# Mutating a nanobody against VapC43

The target is the putative bacterial ribonuclease VapC43.

Target sequence: MSFGIDVNILLYASDRSSPWHEKASAFLQRCAAGSEVFCIAWVTAQSYLRMATHGSIFAQPLSADEAAGNVEALLALPHCRALWEDEGFWEVYR

Starting nanobody, numbered sequentially: QVQLQESGGGLVQPGGSLRLSCAASGSITTYQYLGWYRQPPGKQREWVATINREGSTNYADSVKGRFAISRDNAKNTVYLQMNDLKPEDTAVYYCNADGFLETSWGQGTQVTVSS

The two are predicted to dock like this:
């Protein structure tokens, strides 16, 4: 059974100032190191890219390149599945 | 995952200085944060300083003005310059590389501030 990653997990893992940072990072890194299939919806990736780069949300917001690189690192994992309504979008972006 | 190795610890008198180095086995430019933590005798590990990819630094209040974190991306090395050392700075100092999908810790280097 696969599962989906919530956008807040990605945001907390990117935000050292969050009280949930350590738990979110540990969870995400466990997903990356394991073999269980997990999913990321396109809307989750889009929300992450917008929110992680926004200065009113983060004390130290990520650059667009850094946020995109984080999404790319996830999608490069063989057990990470993208749930896109248009499956060609991310490949075109790359 | 990079391997981190600290060096530069030792015994120093109060008011003295030490420079810690943290050599990484690979590129440090892919990590969101690089940092130093310390574990005083009988206490939990505590944060000391961080530096992000763009060079912005933050420090714990107890070390502000005395410690300086820096990085050398070409040498894949992180430094902690410690000045005006006090007995309460005695601890094992750990280097940390905190990335999105991986975190690495060094083995630690002992700093002892004692007369």
């Amino acid at each position: 059974m696969s599962f989906g990653i919530d956008v807040n997990i990605l945001l907390y893992a990117s935000d050292r100032s969050s009280p949930w940072h350590e738990k979110a990072s540990a969870f995400l890194q466990r997903c990356a190191a394991g073999s269980e299939v997990f999913c990321i919806a396109w809307v989750t990736a889009q929300s992450y890219l917008r929110m992680a780069t926004h200065g009113s949300i983060f004390a130290q917001p990520l650059s667009a390149d850094e946020a995109a690189g984080n999404v790319e690192a996830l999608l490069a994992l063989p057990h990470c599945r993208a749930l896109w309504e248009d499956e060609g979008f991310w490949e075109v972006y790359r | 995952q990079v391997q981190l190795q600290e060096s530069g610890g030792g015994l120093v008198q109060p008011g003295g200085s030490l420079r810690l180095s943290c050599a990484a086995s690979g590129s440090i430019t892919t990590y969101q944060y690089l940092g130093w933590y310390r574990q005083p005798p009988g206490k939990q590990r505590e944060w000391v300083a961080t530096i992000n990819r763009e060079g912005s630094t933050n420090y714990a209040d107890s070390v502000k003005g005395r410690f300086a974190i820096s990085r050398d991306n070409a040498k894949n090395t992180v430094y902690l310059q410690m000045n005006d050392l006090k007995p309460e700075d005695t601890a094992v100092y750990y280097c940390n590389a905190d990335g999105f999908l991986e975190t690495s810790w060094g083995q630690g280097t002992q700093v002892t501030v004692s007369s």

All structures and mutation effects here come from computational prediction, not measurement.

## Q32N/F100N/E102T

What does Q32N/F100N/E102T do to the starting nanobody?

Result: This candidate is expected to be a weaker binder, and its placement is uncertain. In the parent sequence, CDR3 residue F100 rests against target L10, A13, L28, N70 and L74, while Q32 and E102 only graze the target. Polar asparagine probably suits that largely hydrophobic pocket poorly, though the mutations cannot be separated.

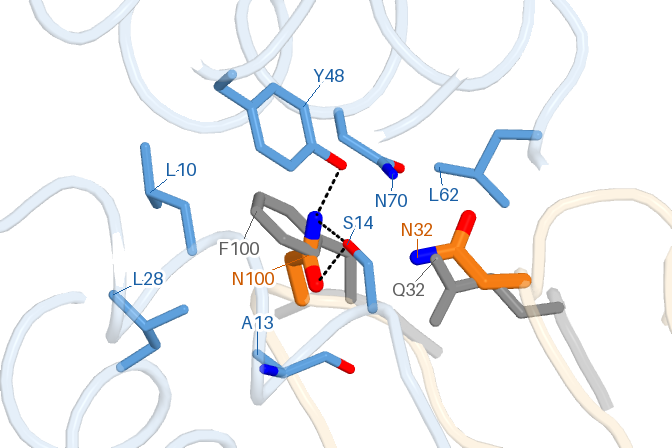
F100N and Q32N near target L10, A13, L28 and N70, with old side chains gray, new ones orange and target residues blue. Dashes in these pictures mark polar contacts in a single prediction; the discussion ignores those that don't recur across predictions.

## Y33L/F100S/T103S

How does Y33L/F100S/T103S compare?

Result: Weaker binding is expected, with no reliable pose. The mutations remove the F100 ring, replace CDR1's Y33, which leans on target R16, and trim T103, which hydrogen-bonds to target Q29. Lost aromatic packing is a plausible cause.

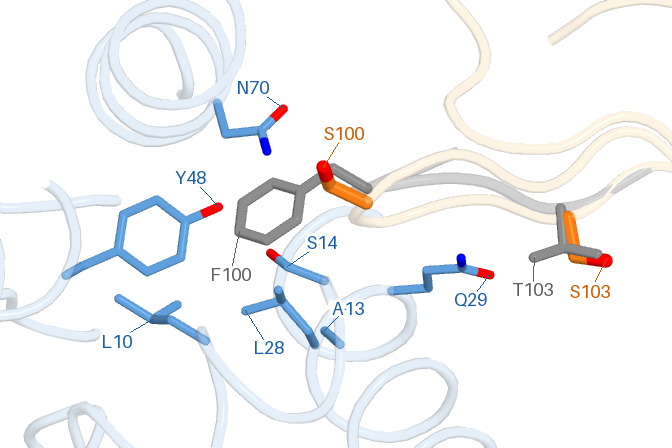
F100S and T103S, overlaid on the parent's pose, near target L10, L28 and Q29.

## N52D/R53K/L101V

What happens with N52D/R53K/L101V?

Result: The candidate is expected to bind more weakly, and its orientation is unresolved. The parent's R53, in CDR2, forms a salt bridge with target E66, and L101 covers target L28, A32, A73, L74 and L77. Valine may be too short for that patch, and D52 adds negative charge beside the bridging position.

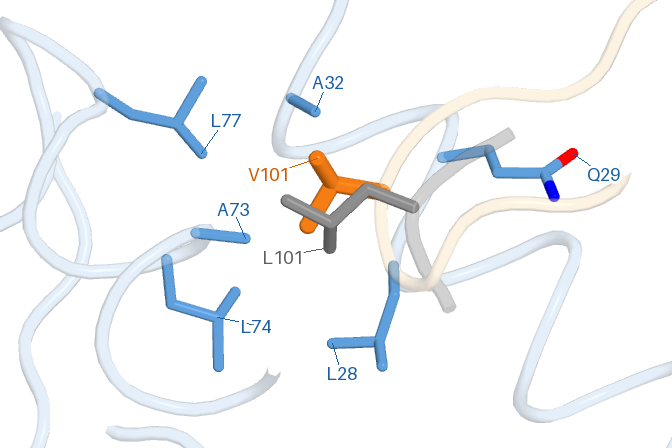
L101V near target L28, A32, A73, L74 and L77.

## T50E/D98E/F100T

And T50E/D98E/F100T?

Result: A weaker binder is predicted, without a dependable pose. In the parent, T50 touches target R16 and D98 forms a salt bridge with it. Glutamates could complement that arginine, but any benefit may be outweighed by their bulk or the loss of the F100 ring.

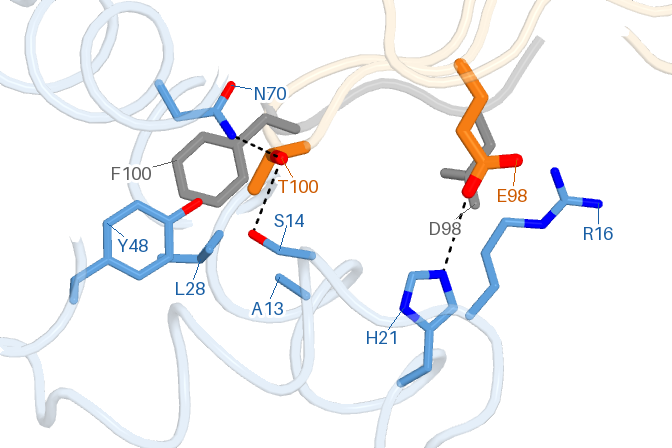
F100T and D98E near target A13, R16, H21 and L28.

## E54R

What does reversing a CDR2 charge with E54R do?

Result: This candidate is expected to be a stronger binder and becomes the parent sequence. E54 sits near target E66, placing like charges together, whereas R54 forms a salt bridge with it. The nanobody's R53 gives up its own bridge to E66, so relieving the repulsion probably accounts for much of the gain.

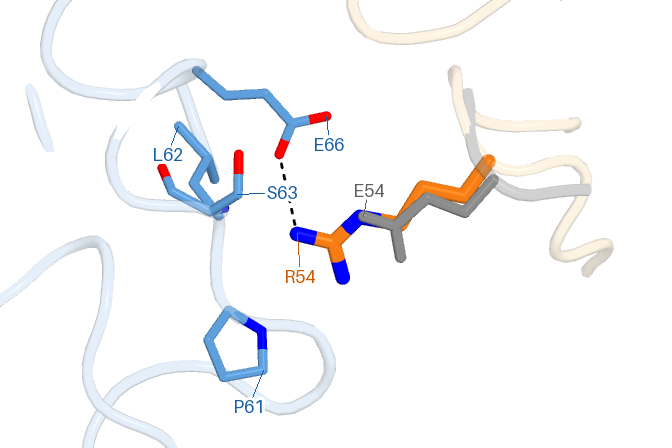
E54R near target P61, S63 and E66.

## Y33L/R54K

How does the new parent respond to Y33L/R54K?

Result: Expected binding weakens, and no clear pose emerges. Lysine keeps the charge that attracts target E66 but lacks arginine's broad hydrogen-bonding group, while leucine removes the ring lying against target R16. Either could be responsible.

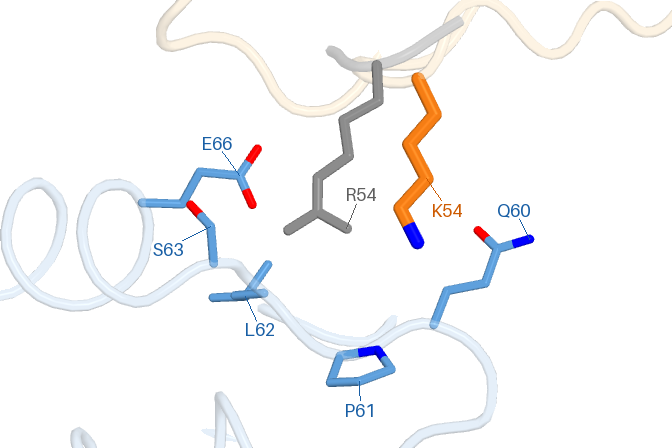
R54K near target P61, S63 and E66.

## T103S

What does T103S do alone?

Result: The candidate is expected to bind about as well as the parent sequence, which stays. Serine keeps the side-chain hydrogen bond to target Q29, though the backbone one disappears. Threonine's methyl group seems dispensable.

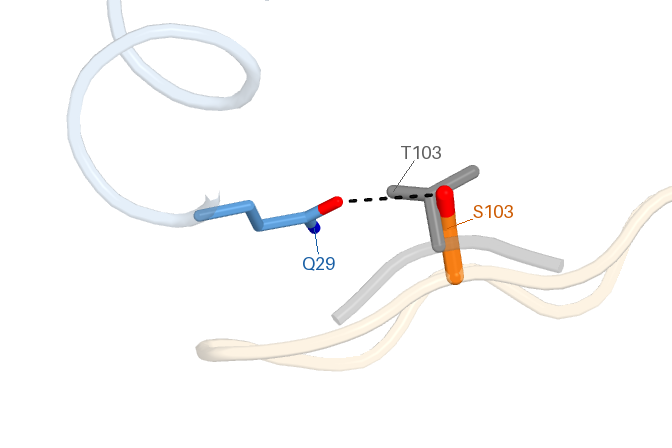
T103S beside target Q29.

## Y33K/N58I/G99N

What is the effect of Y33K/N58I/G99N?

Result: A much weaker binder is expected, with no settled placement. Lysine brings positive charge to where Y33 meets target R16. G99, whose backbone hydrogen-bonds to target Q29, gains a side chain that may distort CDR3. N58 only brushes target Q60, so the other mutations are likelier causes.

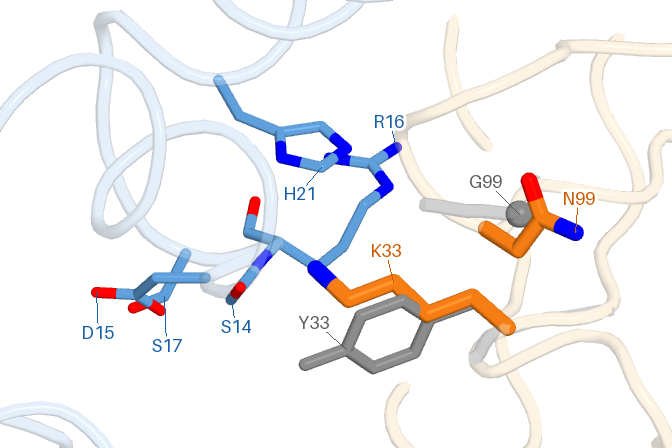
Y33K and G99N, overlaid on the parent's pose, near target S14, R16 and H21.

## F100L/T103P

How does F100L/T103P fare?

Result: Predicted binding is far weaker, and the pose is uncertain. Leucine is hydrophobic but may not fill the F100 pocket, which in this parent includes target Y48. Proline has neither a hydroxyl nor a backbone NH to offer target Q29, and it may bend the loop.

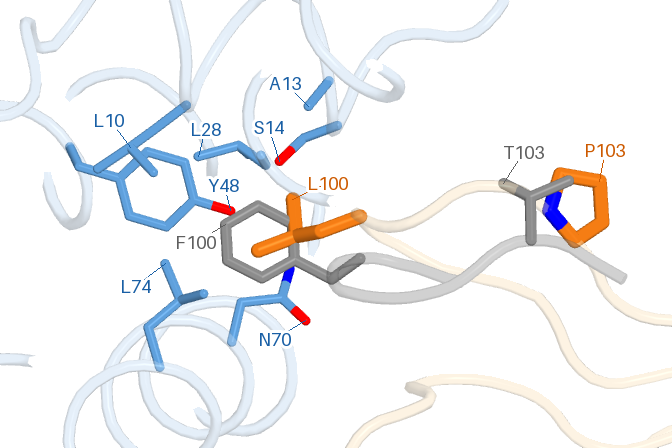
F100L and T103P, with target L10, L28, Y48 and L74.

## F100Y

What happens when F100Y adds a hydroxyl?

Result: This candidate is expected to be a weaker binder. Tyrosine still lies against target A13, L28, N70 and L74, adds S14, and hydrogen-bonds to the backbone of L10. However, it loses packing with target L10 and Y48. The new bond apparently does not repay the cost of burying a polar group.

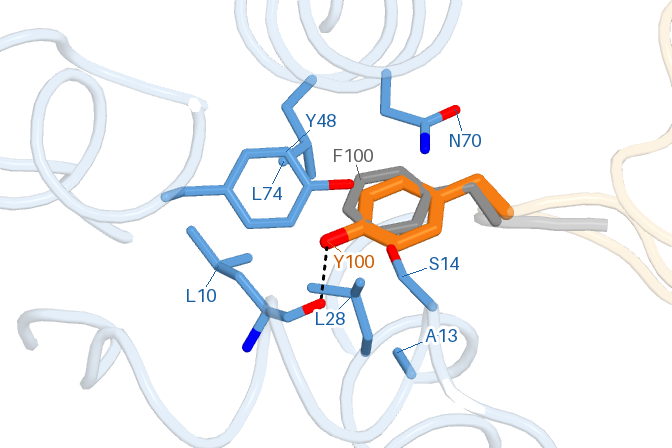
F100Y among target L10, A13, L28, Y48 and L74.

## T50S/T103S

What comes of the paired serines in T50S/T103S?

Result: Stronger binding is expected, and both mutations enter the parent sequence. S50 still touches target R16, and S103 keeps its hydrogen bonding to target Q29. Elsewhere, Y33 bonds to the backbone of target S14, R53 regains its bridge to target E66 and S56 meets target Q60, while F100 leaves target Y48. Since T103S alone is neutral, T50S is the likelier contributor, perhaps by making room for the surfaces to settle.

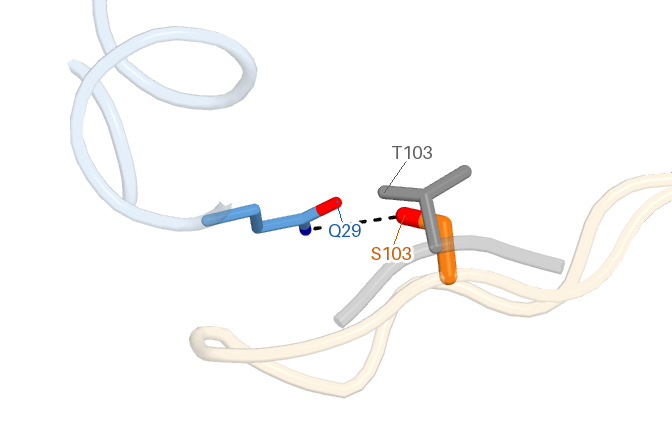
T103S next to target Q29.

## N58S/D98E/L101I

Where does N58S/D98E/L101I leave the design?

Result: Expected binding is essentially unchanged, so the parent sequence is kept. E98 retains the hydrogen bond that D98 now makes to target H21 and adds a salt bridge to target R16. I101 keeps most of its hydrophobic patch but loses target L28, and S58 makes no lasting contact. The gains and losses may cancel.

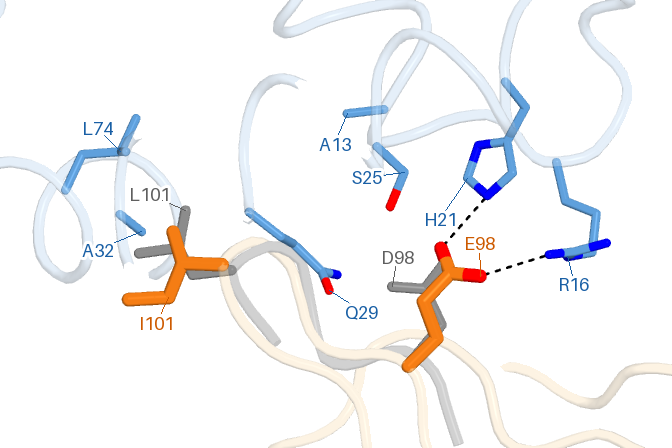
L101I and D98E near target R16, H21, A32 and L74.

## N52R/R53Y/L101I

What follows from N52R/R53Y/L101I?

Result: The candidate is expected to be a much weaker binder. R52 bridges to target E66 and bonds to the backbone of target Q60 and P61. But Y53 cannot keep arginine's bridge, and R54 loses its links to both E66 and P61. I101 behaves as in the previous, neutral candidate, which points toward the CDR2 rearrangement as the cause.

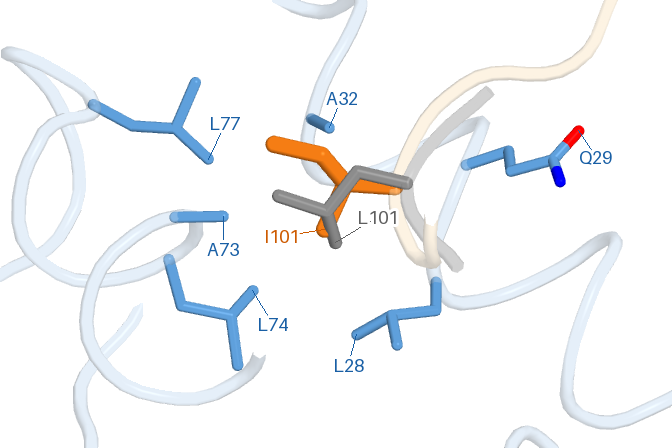
L101I near target L28, A32, L74 and L77.

## F100A/L101F

What if F100A/L101F moves the ring along by one position?

Result: Binding is predicted to weaken sharply, with no trustworthy pose. Alanine cannot fill the space F100 occupies among target A13, L28, N70 and L74. A ring at 101 probably cannot stand in for it, and may be too bulky for the neighboring patch.

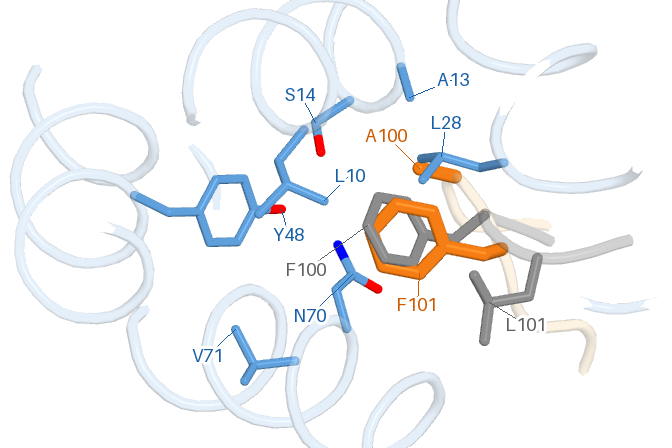
L101F and F100A, with target L10, A13, L28 and N70.

## Y33S/G55D/N58A

How does Y33S/G55D/N58A perform?

Result: This candidate is expected to be a stronger binder, and it replaces the parent sequence. Where Y33 lies against target S14 and R16, the small S33 hydrogen-bonds to R16 through both side chain and backbone. A58 packs against target Q60, while D55 has no stable contact.

The framework also engages, with R45 bridging to target E22 and W47 meeting target S17. Q32 switches its hydrogen bond from target A13 to N70, and R53 releases target E66. Smaller side chains may permit this repositioning, but no mutation can be credited alone.

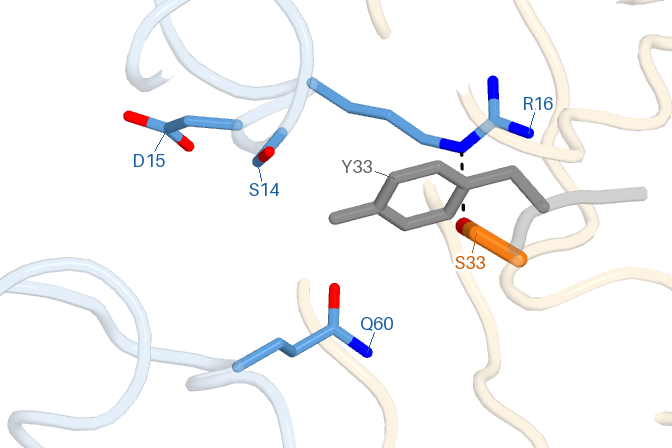
Y33S near target S14, D15, R16 and Q60.

## L101D

What does a charge in CDR3, L101D, do?

Result: A far weaker binder is expected, and its placement is unresolved. L101 sits on target A32, A73 and L74. These nonpolar residues offer aspartate no charge partner, so burying it there is probably costly.

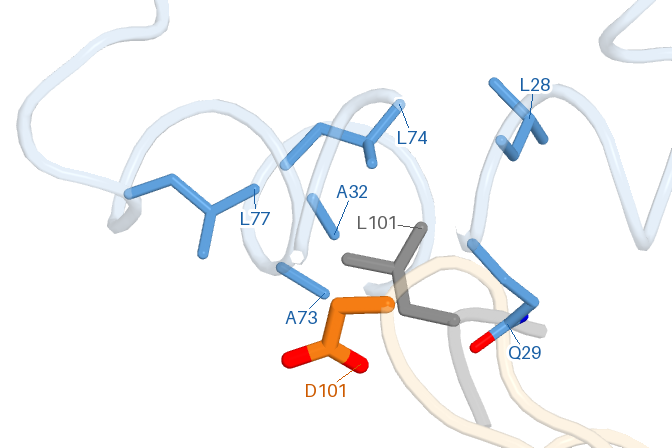
L101D near target A32, A73 and L74.

## S50I

And what about S50I?

Result: The candidate is expected to bind much more weakly. S50's backbone hydrogen bond to target Q60 gives way to isoleucine packing against target R16 and Q60. Meanwhile W47's packing and N96's backbone bond to R16 vanish, and W105 leaves target E22. The larger side chain seems to crowd R16, consistent with the earlier gain from T50S/T103S.

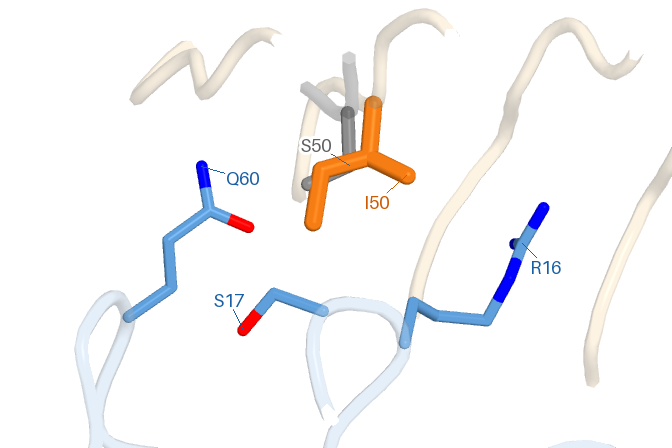
S50I near target R16, S17 and Q60.

## The resulting nanobody

The best design carries Y33S/T50S/E54R/G55D/N58A/T103S. It is expected to be a much stronger binder than the starting nanobody, though confidence in its modelled interface is only moderate.

Final sequence: QVQLQESGGGLVQPGGSLRLSCAASGSITTYQSLGWYRQPPGKQREWVASINRRDSTAYADSVKGRFAISRDNAKNTVYLQMNDLKPEDTAVYYCNADGFLESSWGQGTQVTVSS

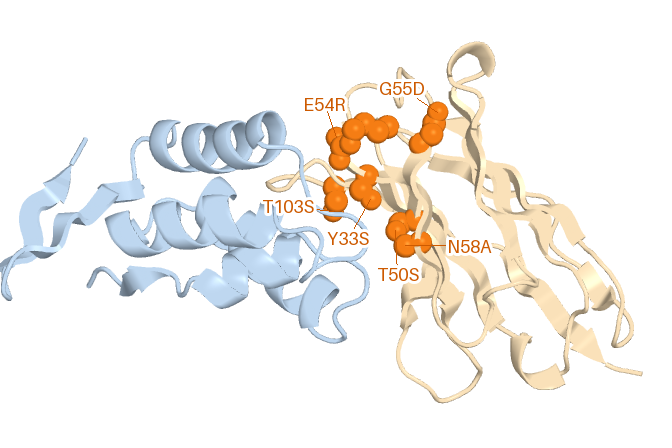
The final complex, with the target pale blue, the nanobody pale orange and mutated side chains as orange spheres.

## What the predictions favor against VapC43

The predictions favor a hydrophobic pair in CDR3: F100 against target L28, N70 and L74, and L101 against target A32, A73 and L74. Every candidate replacing F100 fares worse, even with tyrosine alone. Isoleucine appears tolerable at 101, whereas aspartate is strongly disfavored.

Target E66 favors arginine over glutamate at nanobody position 54. Target R16 seems to want room and hydrogen bonds, supplied by S33, Y37 and N96, with W47 packed alongside. Small residues at 50 and 58 suit the region around target R16 and Q60, though the evidence for A58, like that for S33, comes from combined mutations.

Polar contacts complete the interface: nanobody Q32 with target N70, R45 with target E22, D98 with target H21, and serine or threonine at 103 with target Q29. The main things to avoid are bulk at 50, polar or charged groups at 100 and 101, and negative charge facing target E66.